# Minibinder mutations against a single-stranded DNA-binding protein

The target is a single-stranded DNA-binding protein from the Terrabacteria group.

Target sequence: MLNKVILIGRLTRDPDYRSTPSNVSVCTFTLAVDRNFTNQQGEREADFIPIVTWRNLADTCHRYLSKGRLVAVSGRLQTRSYEGNDGQKRYVTEVVADEVRFLERSTTSTQGEGFPHNPAGSSPAPGFEPIDEEDDELPF

Starting binder: SYSDEEIREAQYYFTLFIVKYNERMEEQGIEEISEELVEKAIDKLFDAMENGQLNEEAVDKVLDELFAAQ

Computed backbone of the complex, before any changes:
């Protein structure tokens, strides 16, 4: 069975970056992904999906991503469990990313050349004029 | 840049691709297609999105090409 997830959404906050004891980079962030329907009050709801990136992809995401950026993530769904502080078993579902595509131009320190796609198969958005970042106001 | 509506429409068609992919896998009794071929199919969908051509016909075409190549 195919375990492939393709999500398009915006970061809810800046990514969290760290190294493991084995010096493996990991970068995590949460995507807000709009649902394709509205509730009875006419409001669009969102799903909040945890994304995990590793190695070179993690370094790229840490460098170029920030709260509110629009990305496309492709990867696989994984579940894991852990014990909470109250002793209860808790489950987390997350997407382990194979690829992250930057769908909008960054307005930060990478502004010059730097709208690179991730080395893991992302490519720069071609031919895109600088956009007014105020039009990219984010749901959070 | 994409509008919120364009983003939601794109998400719909990427989801449709996955649903139809799994339906064809079951119908044809295929258990796995190489990751390389699937990634190329996904790239075609993103190309269609960038050109404003992502729709159900584009999804079906990409699926036809994917399953013909596997």
């Amino acid at each position: 069975m195919l375990n492939k997830v393709i999500l398009i959404g915006r970061l809810t906050r800046d990514p969290d970056y760290r190294s493991t004891p084995s010096n493996v980079s990991v970068c995590t962030f949460t995507l807000a992904v709009d649902r394709n329907f509205t509730n009875q009050q006419g409001e669009r709801e969102a799903d909040f999906i945890p994304i995990v990136t590793w190695r070179n992809l993690a370094d790229t995401c840490h460098r170029y991503l920030s709260k509110g950026r629009l990305v496309a993530v492709s990867g696989r769904l994984q579940t894991r469990s852990y014990e909470g502080n109250d002793g209860q078993k808790r489950y987390v579902t997350e997407v382990v990313a194979d690829e992250v595509r930057f769908l909008e131009r960054s307005t930060t320190s990478t502004q010059g050349e730097g709208f690179p796609h991730n080395p893991a198969g992302s490519s720069p958005a071609p031919g895109f004029e600088p956009i007014d970042e105020e039009d990219d106001e984010l749901p959070f | 840049s994409y509008s919120d509506e364009e983003i939601r429409e794109a998400q719909y068609y990427f989801t449709l691709f996955i649903v139809k992919y799994n339906e064809r896998m079951e119908e044809q009794g295929i258990e796995e297609i190489s990751e390389e071929l699937v990634e190329k199919a996904i790239d075609k969908l993103f190309d269609a999105m960038e050109n404003g051509q992502l729709n159900e016909e584009a999804v079906d075409k990409v699926l036809d090409e994917l399953f013909a190549a596997q």

All structures and binding outcomes here are computed predictions, and none has been tested experimentally.

## Q11D

Binder Q11, in helix 1, hydrogen-bonds to the backbone of target I6 and I8 and rests against V33. With aspartate here, predicted affinity falls. The variant has no reliably modelled binding mode. Aspartate is shorter and lacks glutamine's amide donor, so it probably cannot reproduce the backbone bonding. The starting design remains the current lead.

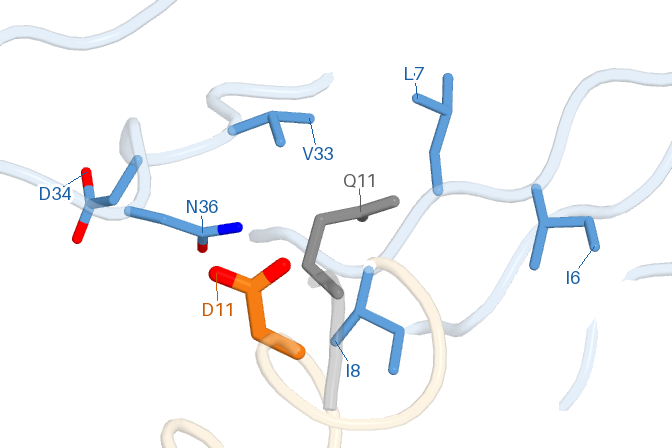
Q11D near target I6, I8 and V33, with the old side chain gray, the new one orange and target residues blue. These views use one predicted model apiece and draw its polar contacts as dashes; the text counts only contacts that most of the models share.

## E50N

Binder E50, in helix 2, has no consistent contact with the target. Asparagine leaves predicted affinity essentially unchanged. N50 is equally unengaged, suggesting that this charge matters little, and the mutation is not kept.

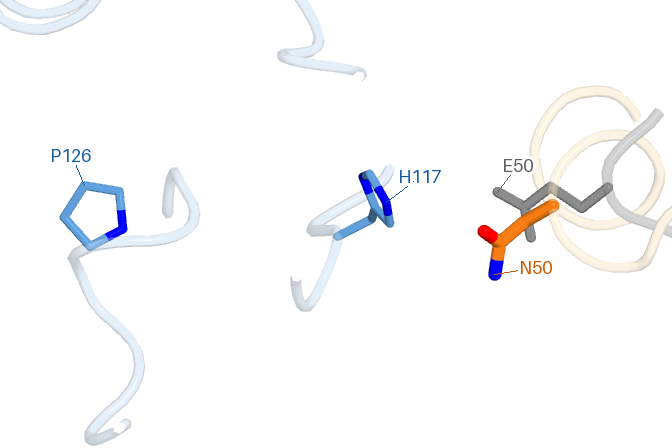
E50N with target H117 and P126.

## I18L, E50Y and N51R

Binder I18, in helix 1, packs against target K4 and I6, while E50 and N51 in helix 2 have no lasting partners. Together, the mutations are predicted to stabilize the complex, and this variant becomes the current lead.

L18 keeps the same neighbors, Y50 reaches target A125, and R51 stays free. Binder E39 also gains salt bridges to target K4 and R101, while approaching the like-charged E99. The added packing and charge pairing may both help, but no single mutation can be credited.

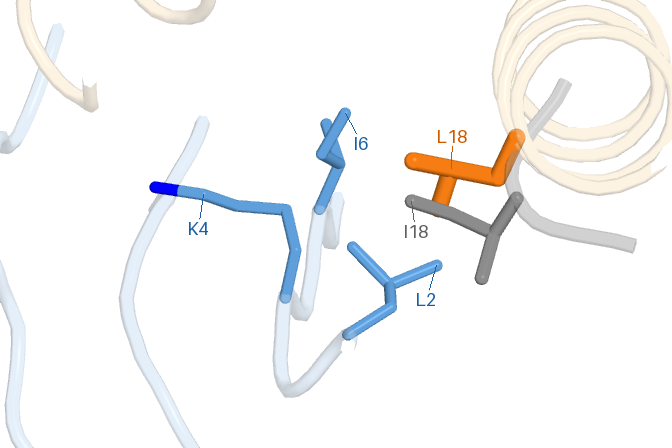
I18L beside target L2, K4 and I6.

## A48K

Binder A48, in helix 2, does not engage the target. Predicted affinity rises with lysine, and the mutation is carried forward. K48 finds no stable partner either, but the binder repositions, bringing its L37 and A69 against target F140. The benefit may be indirect, through covering that aromatic ring.

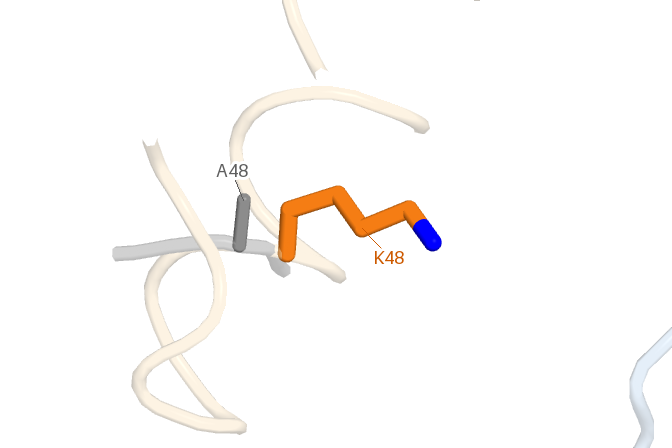
A48K, with no target residue near enough to show.

## Y2F

Binder Y2, in the N-terminal loop, lies against target L70. Removing its hydroxyl is predicted to destabilize the complex, so tyrosine stays. F2 only grazes target L70, L103 and E104, and binder E65 moves near the like-charged target E137. The hydroxyl may help seat the ring at this edge of the site.

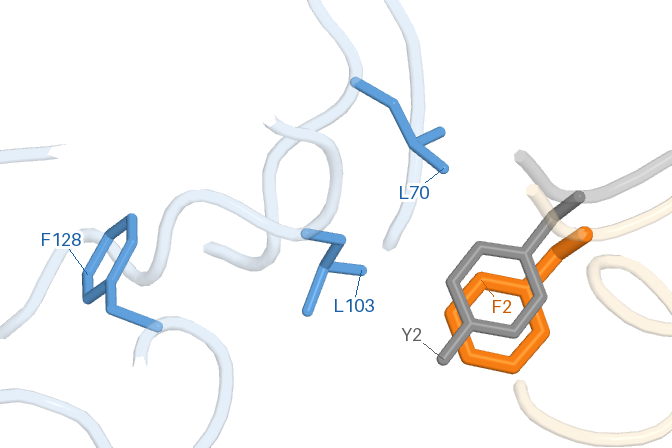
Y2F with target L70, L103 and F128.

## I7L

Binder I7, in helix 1, nestles against target I8 and L70. The switch to leucine lowers predicted affinity and is discarded. L7 still meets L70 but loses I8, and binder Y2 comes off L70. Since the side chains are isomers, shape is the likely cause: isoleucine branches nearer the backbone and seems to fit this spot better.

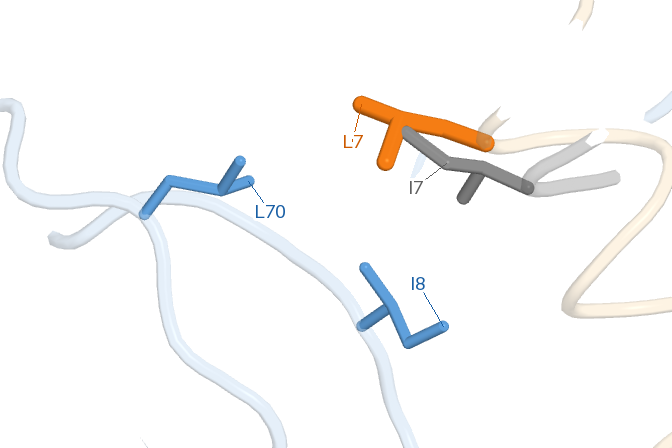
I7L next to target I8 and L70.

## E31M, M49S and L66Q

Binder E31, in a loop, brushes target M1. M49 in helix 2 packs against target I8, and L66 in helix 3 against F140. Predicted affinity falls sharply for this combination, and the current lead stands.

No dependable pose emerges. Turning both M49 and L66 polar plausibly strips hydrophobic cover from the target and could loosen the binder's own core, though the individual effects cannot be separated.

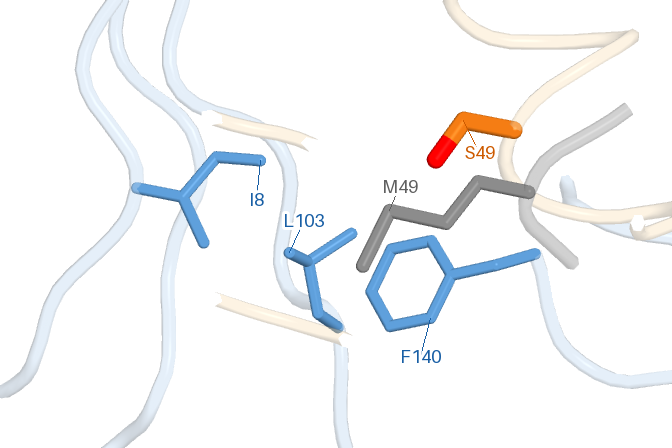
M49S with target I8, L103 and F140.

## F14Q

The ring of binder F14, in helix 1, spans target I6 and I8. Glutamine is predicted to destabilize the complex and is not adopted. Q14 touches only I6, and binder M49 also loses I8. A flexible polar side chain is probably a poor substitute for a broad ring over these isoleucines.

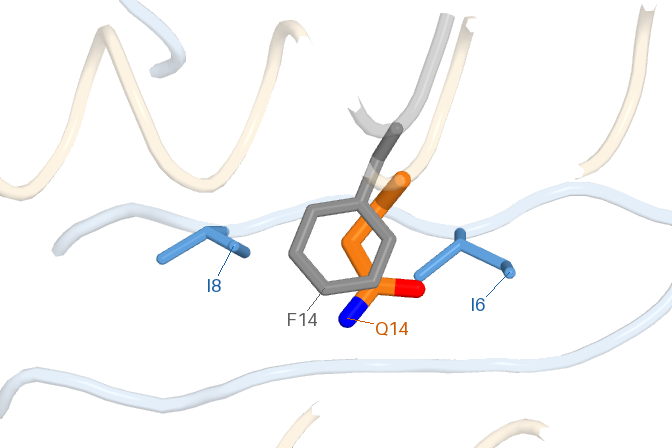
F14Q beside target I6 and I8.

## R51Y

In the current lead, binder R51 in helix 2 now forms a salt bridge with target E134. Predicted affinity drops with tyrosine, so arginine is retained.

Y51 settles against target S106 and the binder shifts. Binder Y2 gains packing with target L103 and E104, plus a hydrogen bond to the E104 backbone, but binder L37 and A69 leave F140. These gains apparently fail to offset the lost charge pair and F140 packing.

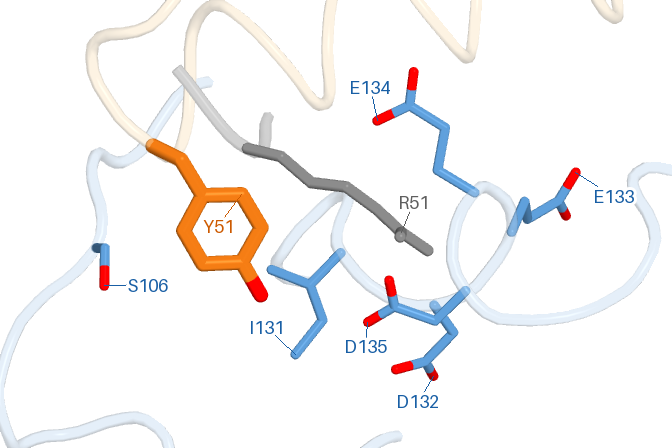
R51Y with target S106 and the stretch from I131 to D135.

## L18F

Binder L18 sits against target K4 and I6. With phenylalanine, predicted affinity falls, and leucine stays. F18 keeps I6 but trades K4 for target L2. The rigid ring seems less suited than a branched aliphatic side chain to lying along the hydrocarbon stem of K4.

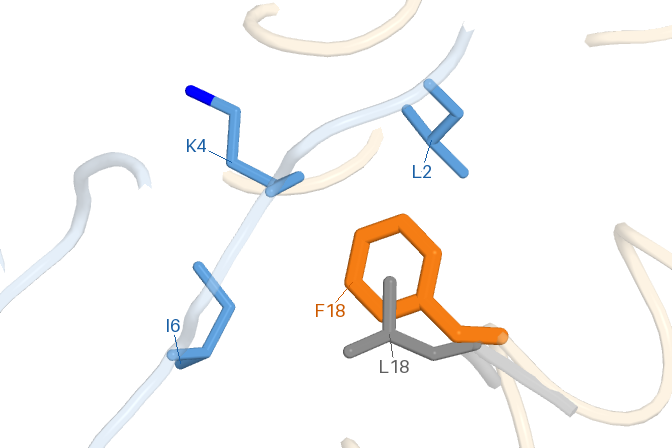
L18F among target L2, K4 and I6.

## I7F

This variant enlarges binder I7, the partner of target I8 and L70. It is predicted to destabilize the complex substantially and is set aside. F7 retains both partners and adds target L103, yet binder M49 loses I8. The ring may disturb neighboring packing, although the contacts do not fully explain so large a loss.

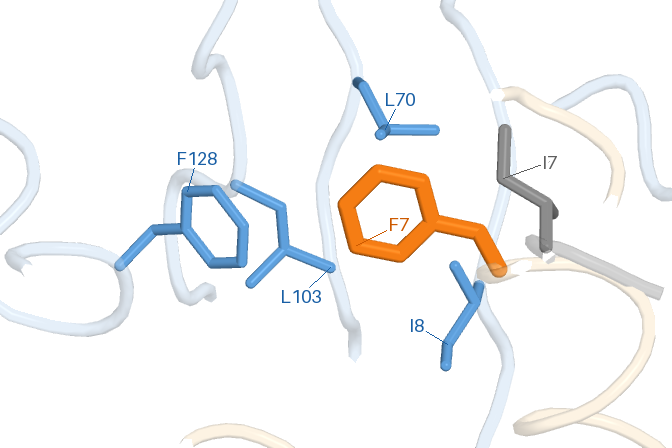
I7F with target I8, L70, L103 and F128.

## T15N

Binder T15, in helix 1, makes no persistent target contact. Asparagine raises predicted affinity, and this variant becomes the current lead. N15 touches target I6 only lightly, too little to account for the gain. An indirect effect on the neighboring F14 is possible but unproven.

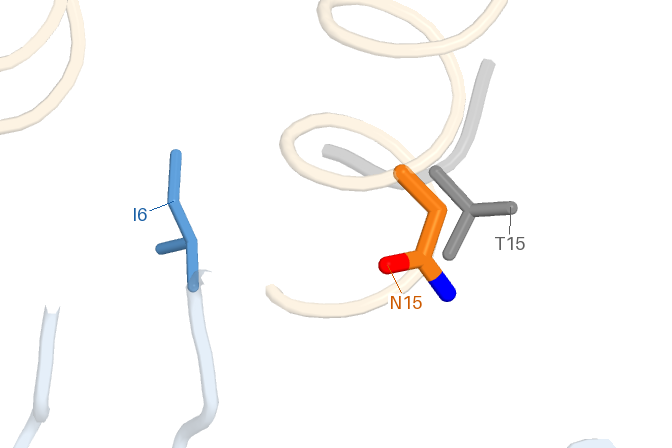
T15N near target I6.

## E27R

Binder E27, in helix 1, has no regular partner on the target. Reversing its charge makes no appreciable difference to predicted affinity, and the mutation is not kept. R27 is also free of contacts. A hydrogen bond from binder E39 to target S74 disappears, suggesting that this bond alone is dispensable.

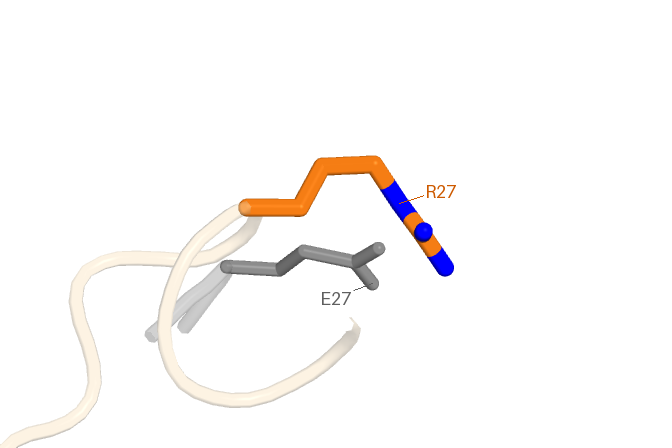
E27R, with no target residue within drawing range.

## L18A, D47E and R51E

Binder L18 packs against target K4 and I6, while in the current lead neither D47 nor R51 in helix 2 holds a stable contact. Predicted affinity falls steeply, and none of these mutations is carried forward.

A18, E47 and E51 all lack consistent partners, and binder E39 loses its bond to target S74. The missing leucine packing is a plausible cause, and E51 may also be unfavorable near the target's acidic tail. Their shares of the loss are unknown.

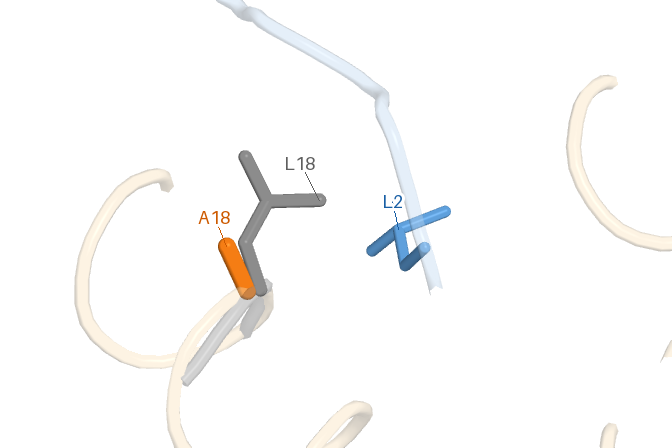
L18A near target L2, with the old binder superimposed on the new pose.

## E65D

Binder E65, in helix 3, touches target F140 and lies near the like-charged E137. Predicted affinity holds about level with aspartate, so the current lead is unchanged. D65 keeps F140 and is no longer close to E137, suggesting that this repulsion costs little.

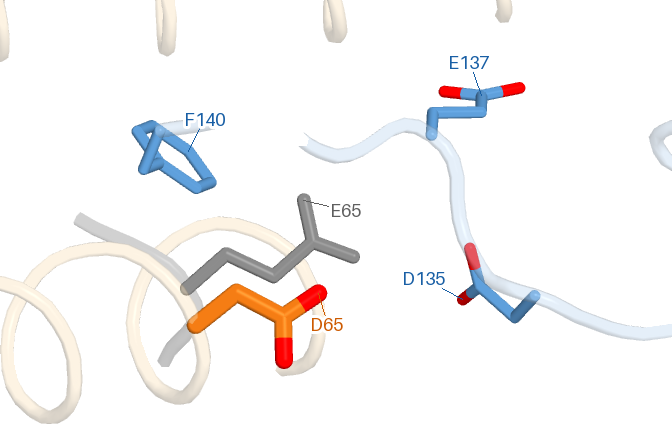
E65D with target D135, E137 and F140.

## E39L

Binder E39, in helix 2, forms a salt bridge with target K4 and a hydrogen bond with S74, close to the acidic E99. Leucine is predicted to destabilize the complex severely and is rejected. L39 merely skims K4. Any relief from E99 repulsion seems outweighed by losing the salt bridge and placing a nonpolar side chain among charged groups.

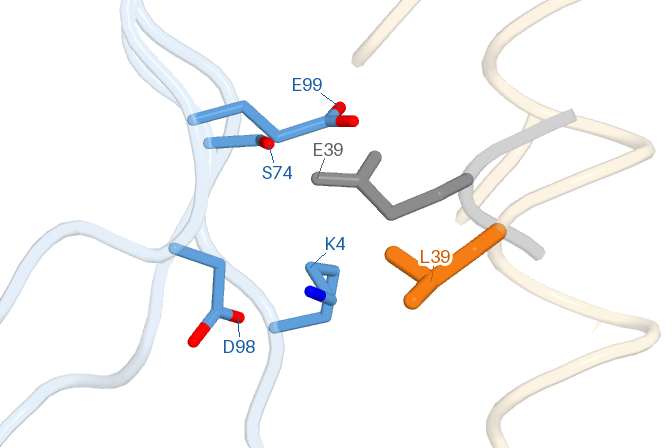
E39L with target K4, S74, D98 and E99.

## The final design

The best design carries T15N, I18L, A48K, E50Y and N51R. Its interface is confidently modelled, and its predicted affinity is far above that of the starting binder.

Final binder: SYSDEEIREAQYYFNLFLVKYNERMEEQGIEEISEELVEKAIDKLFDKMYRGQLNEEAVDKVLDELFAAQ

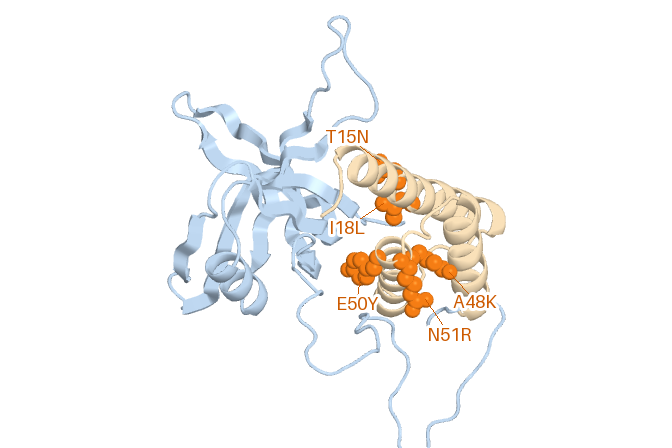
The final complex, with the target pale blue, the binder pale orange and side chains changed from the start as orange spheres.

## What the predictions favor

The predictions favor close-fitting hydrophobic cover over target I6, I8 and L70, together with the stem of K4. On the binder, that means isoleucine at 7, an aromatic ring at 14, a medium aliphatic side chain at 18, and tyrosine rather than phenylalanine at 2. Binder I42, F46 and M49 complete this surface, though none was tested alone. Binder K40, A41, K44, E65, L66 and A69 surround target F140 in a second patch, which lies on the tail and varies between poses.

The favored polar anchors are binder Q11, whose amide bonds to the backbone of target I6 and I8, and E39, whose carboxylate pairs with K4. The salt bridges from binder R8 to target D34 and from binder D43 to target R101 persist but are untested. N15, K48 and R51 are worth keeping despite having little or no direct contact in the final model, while positions 27 and 65 tolerate the mutations tried.

The predictions argue against large rings at 7 or 18, polar replacements in the hydrophobic patches, a short acid at 11 and a nonpolar residue at 39. They also warn against accepting a new contact at the expense of existing packing on target I8 or F140.